The target is L-ectoine synthase from Bordetella avium.

Target sequence: MIVRNVKDVIGTPDEVRTDTWVSRRVLLKKDKMGFSFHETTIFPGTRTHIHYKNHLEAVWCIEGDGSIETIADGKRYDLGPGVVYALNEHDEHWLCGGKEPLRVICVFNPPLTGQEVHDADGVYALPQAETA

Starting minibinder: MKFRPNYEELVKEFIELATKKYGLDAMLYENLNNPDSAMISISKDLSGGKRFPLKELMKLSDEEIEELIKEVAQ

Co-folded model of the target and the binder:
């Protein structure tokens, strides 16, 4: 049995922040659930274009507001407490924050591993294009 | 919407190349209060990968962009 508090994820490598969202990974592949389980906050005034080629995701909105728009057909849905969406075809989409932070619970299948390569906070140094 | 019209073609081509040819996950991050900070990421796993300032990608050739994507796909 595993018991975790999301507060213990804050400030650890399992908390991942970008300019548009913060995600707190509470269960990962190593936990052997067959899925990973995350709390994510989408920041107000942001837009994220997403294509998850390697995972299916289900999302349960629990607090705040936002919207989702699918690329395939251009349909747009308002998000708020109680709304669930599922990317069961690896659906390419825009995820937009609204006026209040959109807090969601995310399930990914297959799970995230937590063994990611990442650049430190940042700015990727451009490769050398010049020759001698 | 009228911001970054030059970025739209780059973003579309980058995401299509990364996802369709190399099988990566891709995201574009836009903060509407700071549009010059737009970033794009590609990864094998959603919790990691590489992030690129969109304005820096605009300076690269198509070959240089594909080499960046190849490095992540390895």
């Amino acid at each position: 049995m595993i018991v975790r508090n999301v507060k213990d994820v804050i400030g650890t490598p399992d908390e991942v922040r970008t300019d548009t969202w913060v995600s707190r990974r509470v269960l990962l592949k190593k936990d052997k659930m067959g899925f990973s389980f995350h709390e994510t906050t989408i920041f107000p005034g942001t837009r994220t274009h997403i294509h998850y080629k390697n995972h299916l995701e289900a999302v349960w909105c629990i607090e705040g507001d936002g919207s989702i728009e699918t690329i395939a057909d251009g349909k747009r849905y308002d998000l708020g407490p109680g709304v669930v969406y599922a990317l069961n075809e690896h659906d390419e989409h825009w995820l937009c924050g609204g006026k209040e932070p959109l807090r969601v619970i995310c399930v990914f299948n297959p799970p995230l591993t937590g063994q990611e390569v990442h650049d430190a906070d940042g700015v990727y140094a451009l490769p050398q294009a010049e020759t001698a | 919407m009228k911001f970054r019209p030059n970025y739209e073609e780059l973003v579309k081509e980058f995401i299509e190349l990364a996802t369709k040819k190399y099988g990566l996950d891709a995201m574009l991050y836009e903060n509407l209060n700071n549009p010059d900070s737009a970033m794009i990421s590609i990864s094998k796993d959603l919790s990691g990968g590489k992030r690129f300032p969109l304005k820096e990608l605009m300076k690269l050739s198509d070959e240089e962009i594909e080499e960046l994507i190849k490095e992540v796909a390895q």

All structures and changes in binding described here are computed predictions, unconfirmed by measurement.

## Step 1: Tyr29→Glu

Tyr29, on the binder's first strand, lies against target Thr18, Trp21 and Thr48. Tyr29→Glu leaves a stronger predicted binder, which becomes the template, the design on which further mutations are made. The glutamate hydrogen-bonds to target Thr18 and Thr20, suggesting that this hydroxyl-rich patch suits a carboxylate better than an aromatic ring.

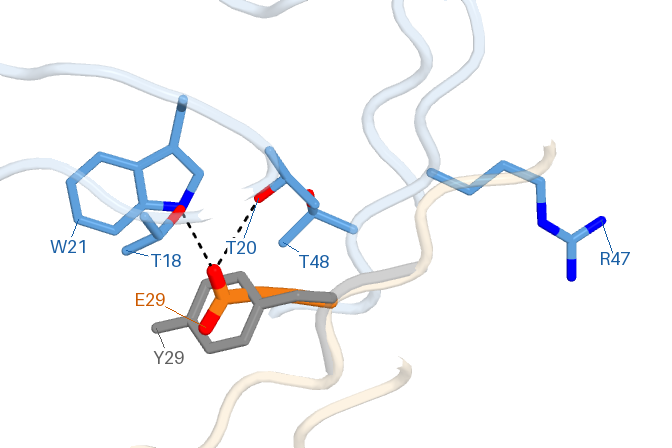
Tyr29→Glu, with the old side chain in gray, the new one in orange, and target residues including Thr18, Thr20 and Trp21 in blue. The close-ups each come from a single predicted structure, whose polar contacts are dashed; the discussion ignores those that don't recur across predictions.

## Step 2: Leu28→Thr and Asn31→His

On the same strand, Leu28 touches target His49 and Trp94, while Asn31 hydrogen-bonds to target Asp19. Following both mutations, predicted binding is reduced. Thr28 keeps the backbone pairing with His49 but loses Trp94, and His31 bonds to the Asp19 backbone. Binder Glu29 also loses its bonds to the target threonines. Either mutation could be responsible.

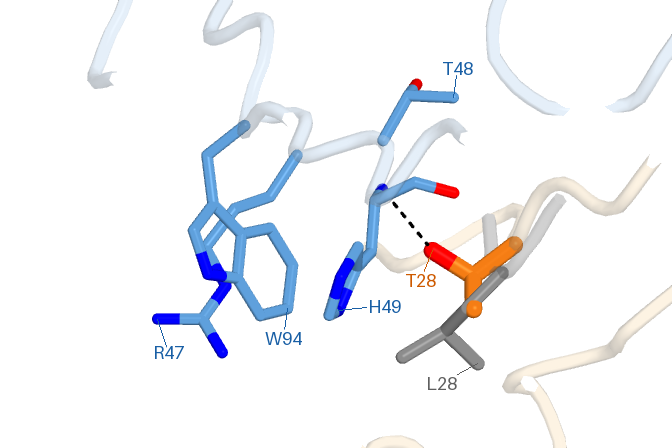
Leu28→Thr beside target His49 and Trp94.

## Step 3: Ala26→Thr and Met27→Tyr

Binder Ala26 pairs its backbone with target His51, and Met27 rests against target Trp21, Thr48, Ile50 and Tyr52. Carrying both mutations, the binder is impaired in modelled binding relative to the template. Thr26 keeps the pairing, but Tyr27 misses Trp21 and Tyr52. A rigid ring may follow this surface less well than methionine, though its effect is not isolated.

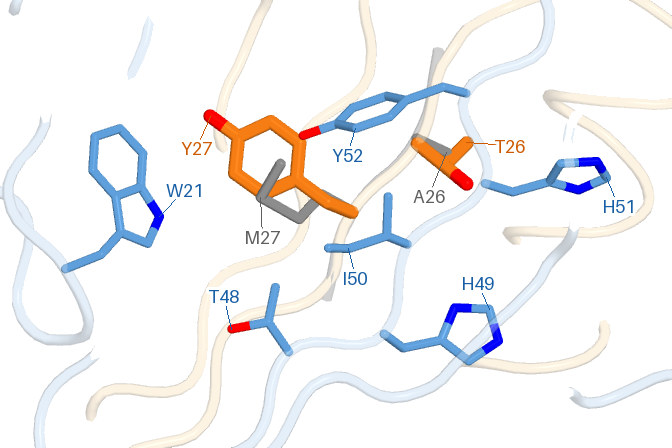
Met27→Tyr and Ala26→Thr near target Trp21, Ile50, His51 and Tyr52.

## Step 4: Asn33→Ser and Lys50→Trp

Binder loop residue Asn33 grazes target Pro44 and Gly45, and Lys50, on the third strand, has no lasting contact. Adding these mutations should make binding about the same, so the template stays. Ser33 remains peripheral, while Trp50 meets target His118 and Tyr124. Losses elsewhere, including binder Ser37's bond to target Asp19, may offset that gain.

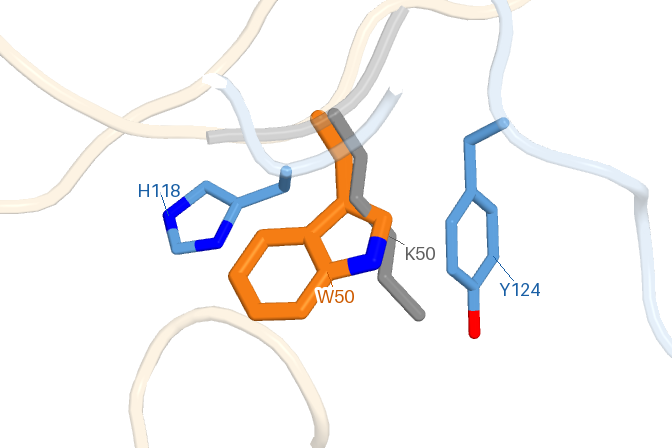
Lys50→Trp beside target His118 and Tyr124.

## Step 5: Leu28→Thr

Binder Leu28, which sits against target His49 and Trp94, now changes alone. Leu28→Thr leaves a weaker predicted binder. Threonine adds a hydrogen bond to the His49 backbone, but the Trp94 contact and binder Glu29's bonds to the threonines disappear again. The position probably needs a larger nonpolar side chain, and this mutation could by itself account for step 2.

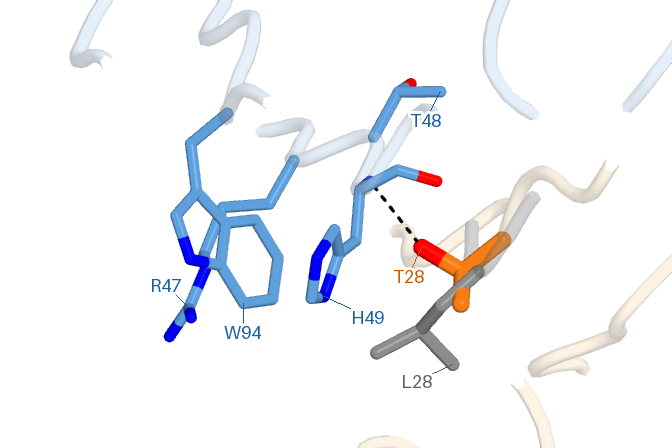
Leu28→Thr with target Arg47, Thr48, His49 and Trp94.

## Step 6: Asn33→Gln and Glu71→Lys

Binder Asn33 only brushes the target, and Glu71, on the third helix, makes no stable contact. Following these mutations, computed binding is essentially unaltered. Gln33 stays at the margin, while Lys71 hydrogen-bonds to target Tyr124 and binder Lys50 forms a salt bridge with target Asp119. Such polar contacts may gain little over contact with water. Neither mutation is kept.

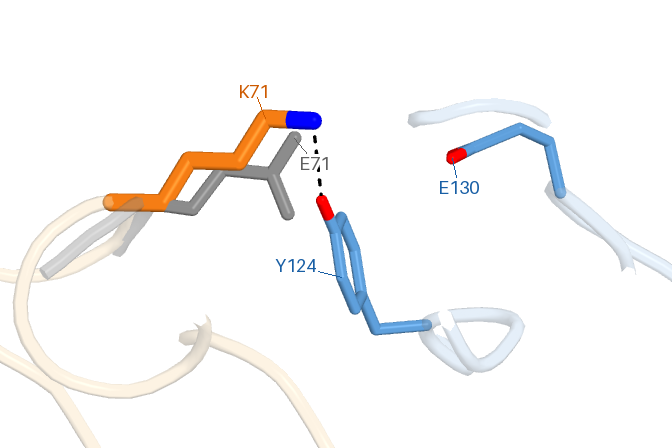
Glu71→Lys near target Tyr124 and Glu130.

## Step 7: Asn31→Gln and Pro53→Ile

Binder Asn31 bonds to target Asp19 and touches Thr46, while Pro53, on the third strand, rests on target Val123. With both mutations, predicted binding is severely impaired relative to the template. The binder cannot be placed reliably, so no new contacts are available to explain the loss.

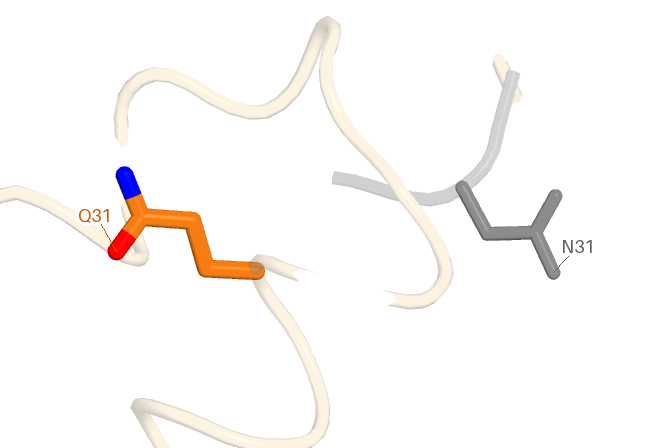
Asn31→Gln, with the old binder laid onto the new pose and no target residue close enough to draw.

## Step 8: Asp25→Asn and Leu46→Gly

Asp25, on the binder's first strand, hydrogen-bonds to target Lys53 and Asn54. Binder loop residue Leu46 touches target Tyr52, His55, Phe108 and Leu112. Adding these mutations should make binding tighter, and both enter the template. Asn25 keeps the bonds to the Lys53 and Asn54 backbone, whereas Gly46 hardly reaches the target. The contacts do not explain the gain; removing a partly buried charge or relaxing the loop might.

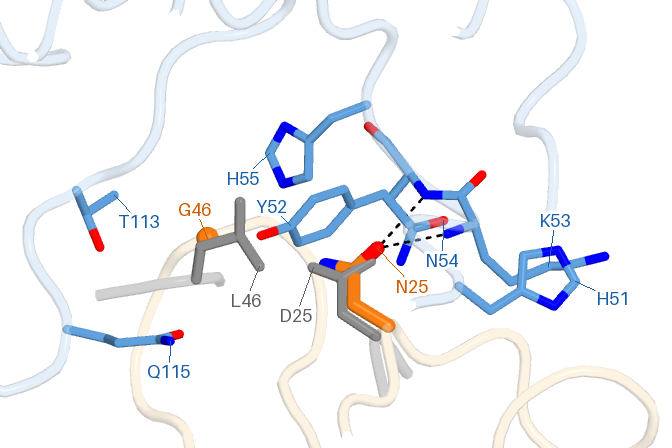
Asp25→Asn and Leu46→Gly near target Tyr52, Lys53, Asn54 and His55.

## Step 9: Glu30→Trp

Binder Glu30 holds target Arg47 through backbone pairing and a salt bridge. Glu30→Trp leaves a binder predicted to be about equally good, and is not kept. Trp30 retains only the backbone pairing, while binder Phe3 gains contact with target Arg47 and Trp94. The salt bridge therefore seems replaceable.

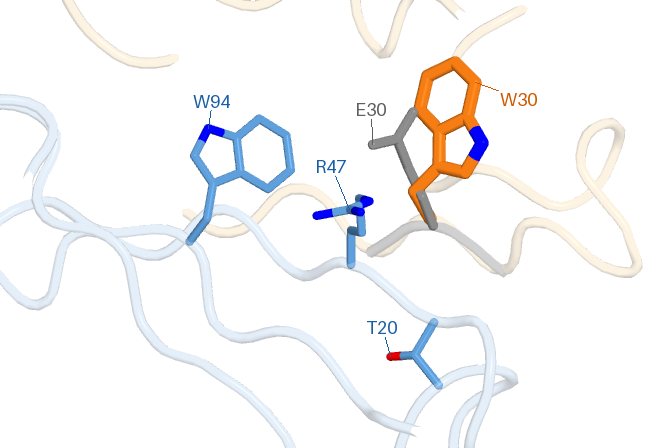
Glu30→Trp near target Thr20, Arg47 and Trp94.

## Step 10: Thr19→Trp and Leu28→Lys

Thr19, on the binder's first helix, touches target His51 and Lys53, and Leu28 covers target His49 and Trp94. Following both mutations, predicted binding is sharply reduced. Trp19 extends to target Tyr52 and His90, but Lys28 keeps only its backbone pairing. A charge at this aromatic patch, extra bulk on the helix, or both may be the cause.

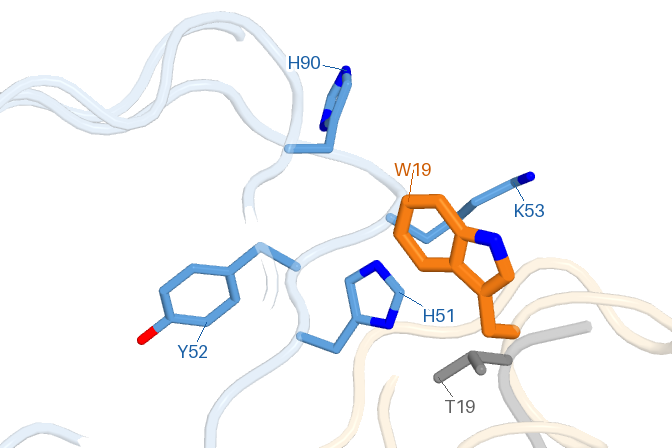
Thr19→Trp beside target His51, Tyr52, Lys53 and His90.

## Step 11: Thr19→Gln and Ala26→Val

Binder Thr19 and Ala26 both meet target His51, from helix and strand respectively. Carrying these mutations, the binder is greatly impaired in computed binding against the template. Gln19 hydrogen-bonds to His51 and Val26 stays paired, but binder Gly23 loses its bond to target Asn54, and Asn25 leaves target Tyr52. The larger side chains may crowd this end of the strand.

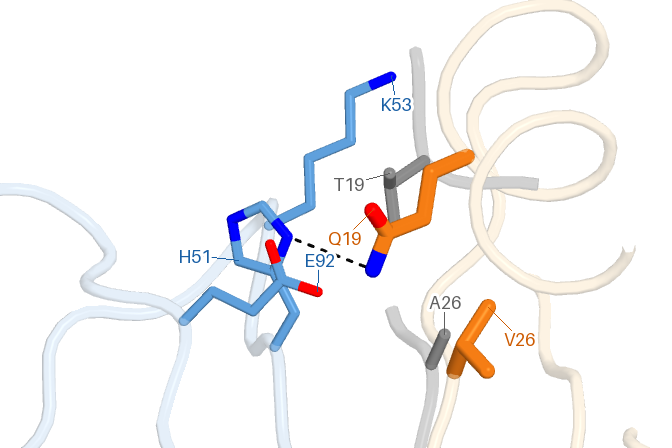
Thr19→Gln and Ala26→Val near target His51, Lys53 and Glu92.

## Step 12: Thr19→Ser

Binder Thr19 leans on target His51 and Lys53. Adding Thr19→Ser alone should make little difference to binding, and the template stands. Serine keeps both neighbours and hydrogen-bonds to His51, so threonine's methyl group appears dispensable.

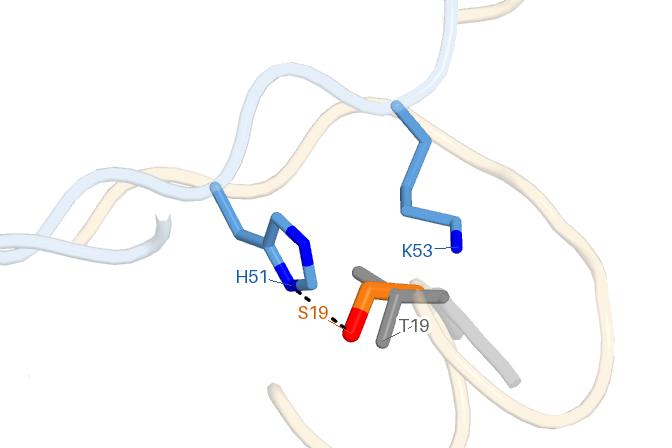
Thr19→Ser beside target His51 and Lys53.

## Step 13: Asn25→Val and Asn31→Asp

These asparagines hold opposite ends of the binder's first strand, Asn25 at the backbone of target Lys53 and Asn54, and Asn31 at target Asp19. Mutating both leaves a far weaker predicted binder. The binder shifts, with Val25 touching only target Tyr52 and Asp31 skimming target Gly45. Valine's side chain cannot hydrogen-bond, and aspartate may repel Asp19, so either end could be giving way.

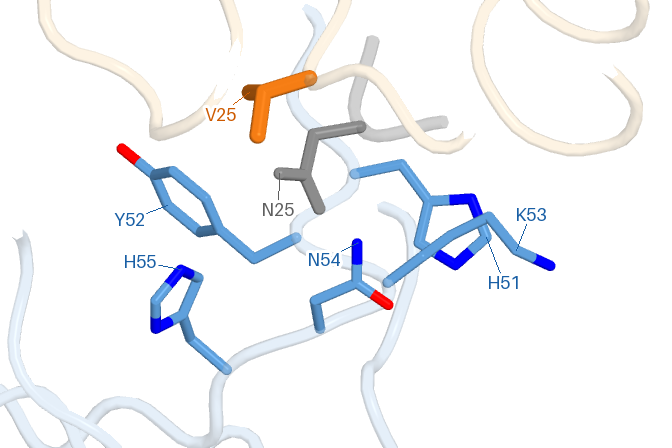
Asn25→Val near target Tyr52, Lys53 and Asn54.

## Step 14: Phe3→Asn and Tyr7→Arg

Neither Phe3, in the binder's opening loop, nor Tyr7, on its first helix, consistently touches the target. Following these mutations, modelled binding is practically unaltered, and neither is kept. The new side chains also make no lasting contact, which probably explains why they matter little.

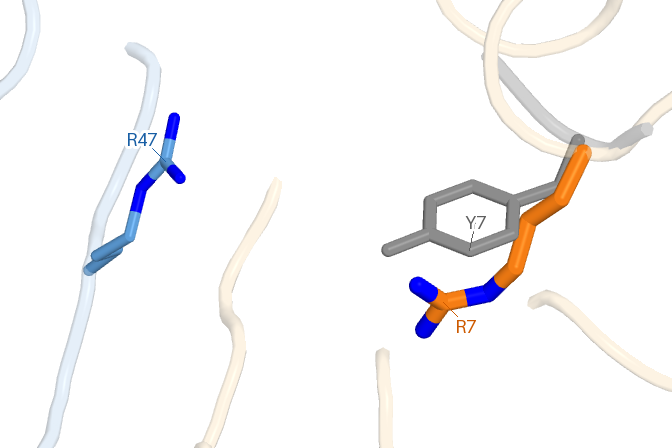
Tyr7→Arg with target Arg47.

## Step 15: Gly23→Ala and Glu30→Phe

Binder loop residue Gly23 bonds through its backbone to target Asn54, and Glu30 forms the salt bridge with target Arg47. With both mutations, predicted binding is impaired relative to the template. Both backbone bonds survive, and Phe30 lies against Arg47 without the charge pairing. Since tryptophan is tolerated at position 30, the loop may prefer glycine, but the two effects are not separated.

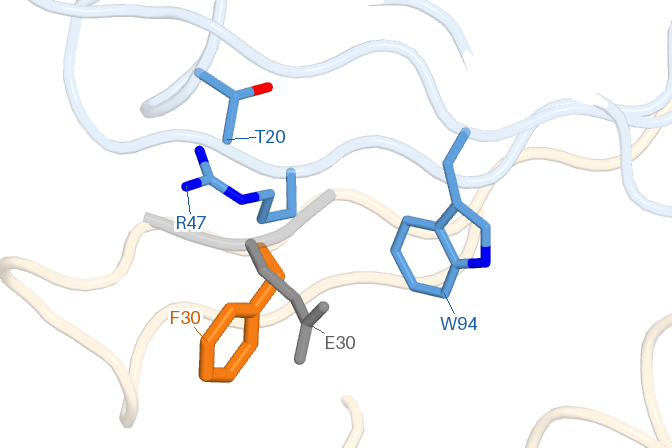
Glu30→Phe near target Thr20, Arg47 and Trp94.

## Step 16: Ala26→Trp and Phe52→Ile

Binder Ala26 pairs with target His51, while Phe52, on the third strand, has no persistent contact. Adding these mutations should make binding weaker. Trp26 reaches target His49, His51 and Glu92, and Ile52 touches target Val123. However, the binder shifts, and its Ile15 and Thr19 lose His49 and His51 respectively. The bulky indole may be displacing the first helix.

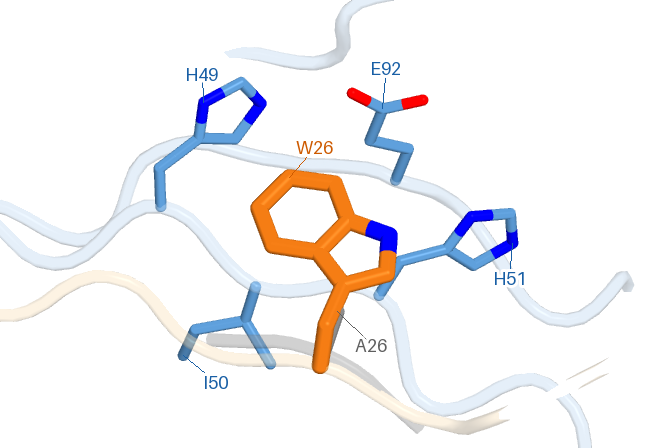
Ala26→Trp beside target His49, His51 and Glu92.

## Step 17: Asn25→Leu and Glu71→Gln

Binder Asn25 bonds to the backbone of target Lys53 and Asn54, whereas Glu71 has no regular target partner. The two mutations leave a much weaker predicted binder. No dependable bound structure emerges to explain this, although leucine, like valine in step 13, cannot supply asparagine's side-chain hydrogen bonds.

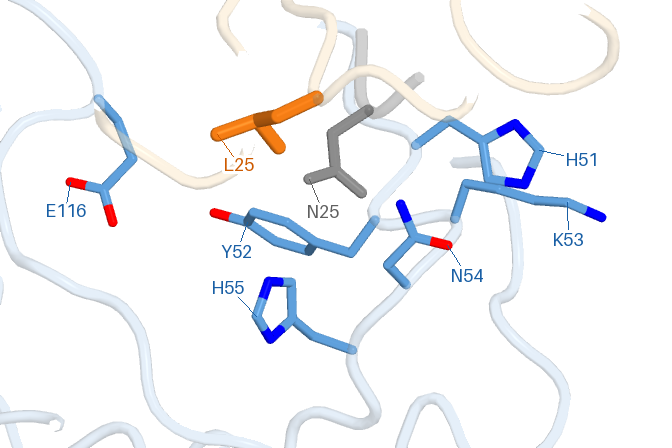
Asn25→Leu near target Tyr52, Lys53 and Asn54.

## Step 18: Asn33→Leu and Arg51→Ser

Binder Asn33 sits at the interface's edge. Arg51, on the third strand, touches target Thr18 and pairs with the backbone of target Tyr124. Carrying both mutations, the binder falls below the template in predicted binding. Leu33 stays marginal, and Ser51 bonds to target Val117 and His118 but loses Thr18. Binder Glu29 also loses its bonds to target Thr20 and Trp21, so the arginine may help position that glutamate.

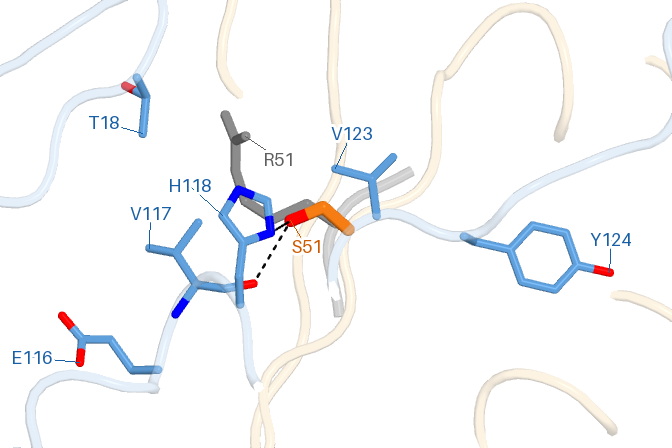
Arg51→Ser near target Thr18, Val117, His118 and Tyr124.

## Step 19: Glu13→Gln and Leu28→Phe

Glu13, on the binder's first helix, has no sustained target contact, while Leu28 lies against target His49 and Trp94. Adding these mutations should make binding tighter, and both are kept. Gln13 stays off the interface, Phe28 retains both partners, and binder Asn31 and Asn34 gain hydrogen bonds to target Asp19. A phenyl ring plausibly suits the two target rings, but neither mutation is tested alone.

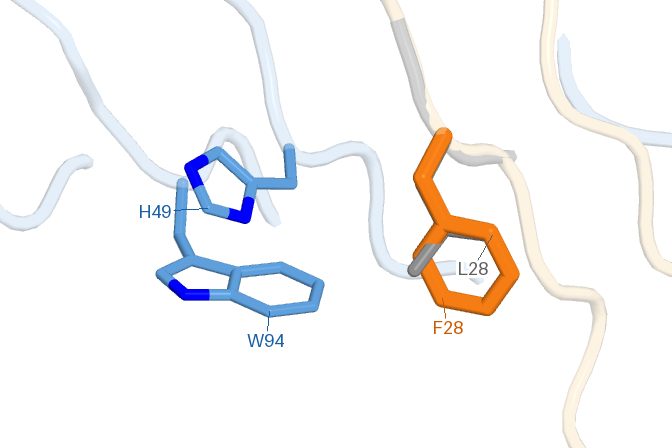
Leu28→Phe beside target His49 and Trp94.

## What the target wants

The best design carries Glu13→Gln, Asp25→Asn, Leu28→Phe, Tyr29→Glu and Leu46→Gly, and is predicted to bind far better than the starting design.

Final sequence: MKFRPNYEELVKQFIELATKKYGLNAMFEENLNNPDSAMISISKDGSGGKRFPLKELMKLSDEEIEELIKEVAQ

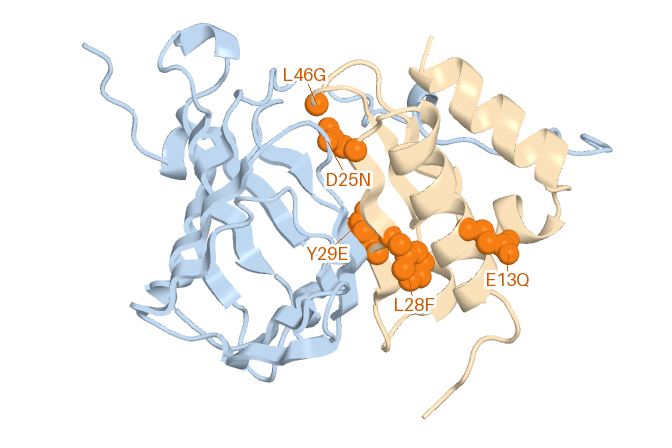
The final complex, with the target in pale blue, the binder in pale orange, and side chains that differ from the start as orange spheres.

The predictions favor a binder whose backbone at positions 26, 28, 30 and 32 pairs with target His51, His49, Arg47 and Gly45. A second contact area joins binder Arg51, Phe52 and Pro53 to the target loop around Val123 and Tyr124.

Single mutations give the clearest preferences. Binder position 28 favors a large hydrophobic side chain over threonine against target His49 and Trp94, and position 29 favors glutamate over tyrosine beside target Thr18 and Thr20. Binder position 19 accepts threonine or serine, and position 30 can do without its salt bridge.

Less certainly, paired mutations favor asparagine at binder positions 25 and 31, flexible methionine at 27, small alanine at 26, arginine at 51, and glycine at 23 and 46. The predictions argue against bulk at 19 or 26, a nonpolar side chain at 25, a positive charge at 28 and a negative one at 31. Extra contacts from positions 50 and 71 bring no clear predicted benefit.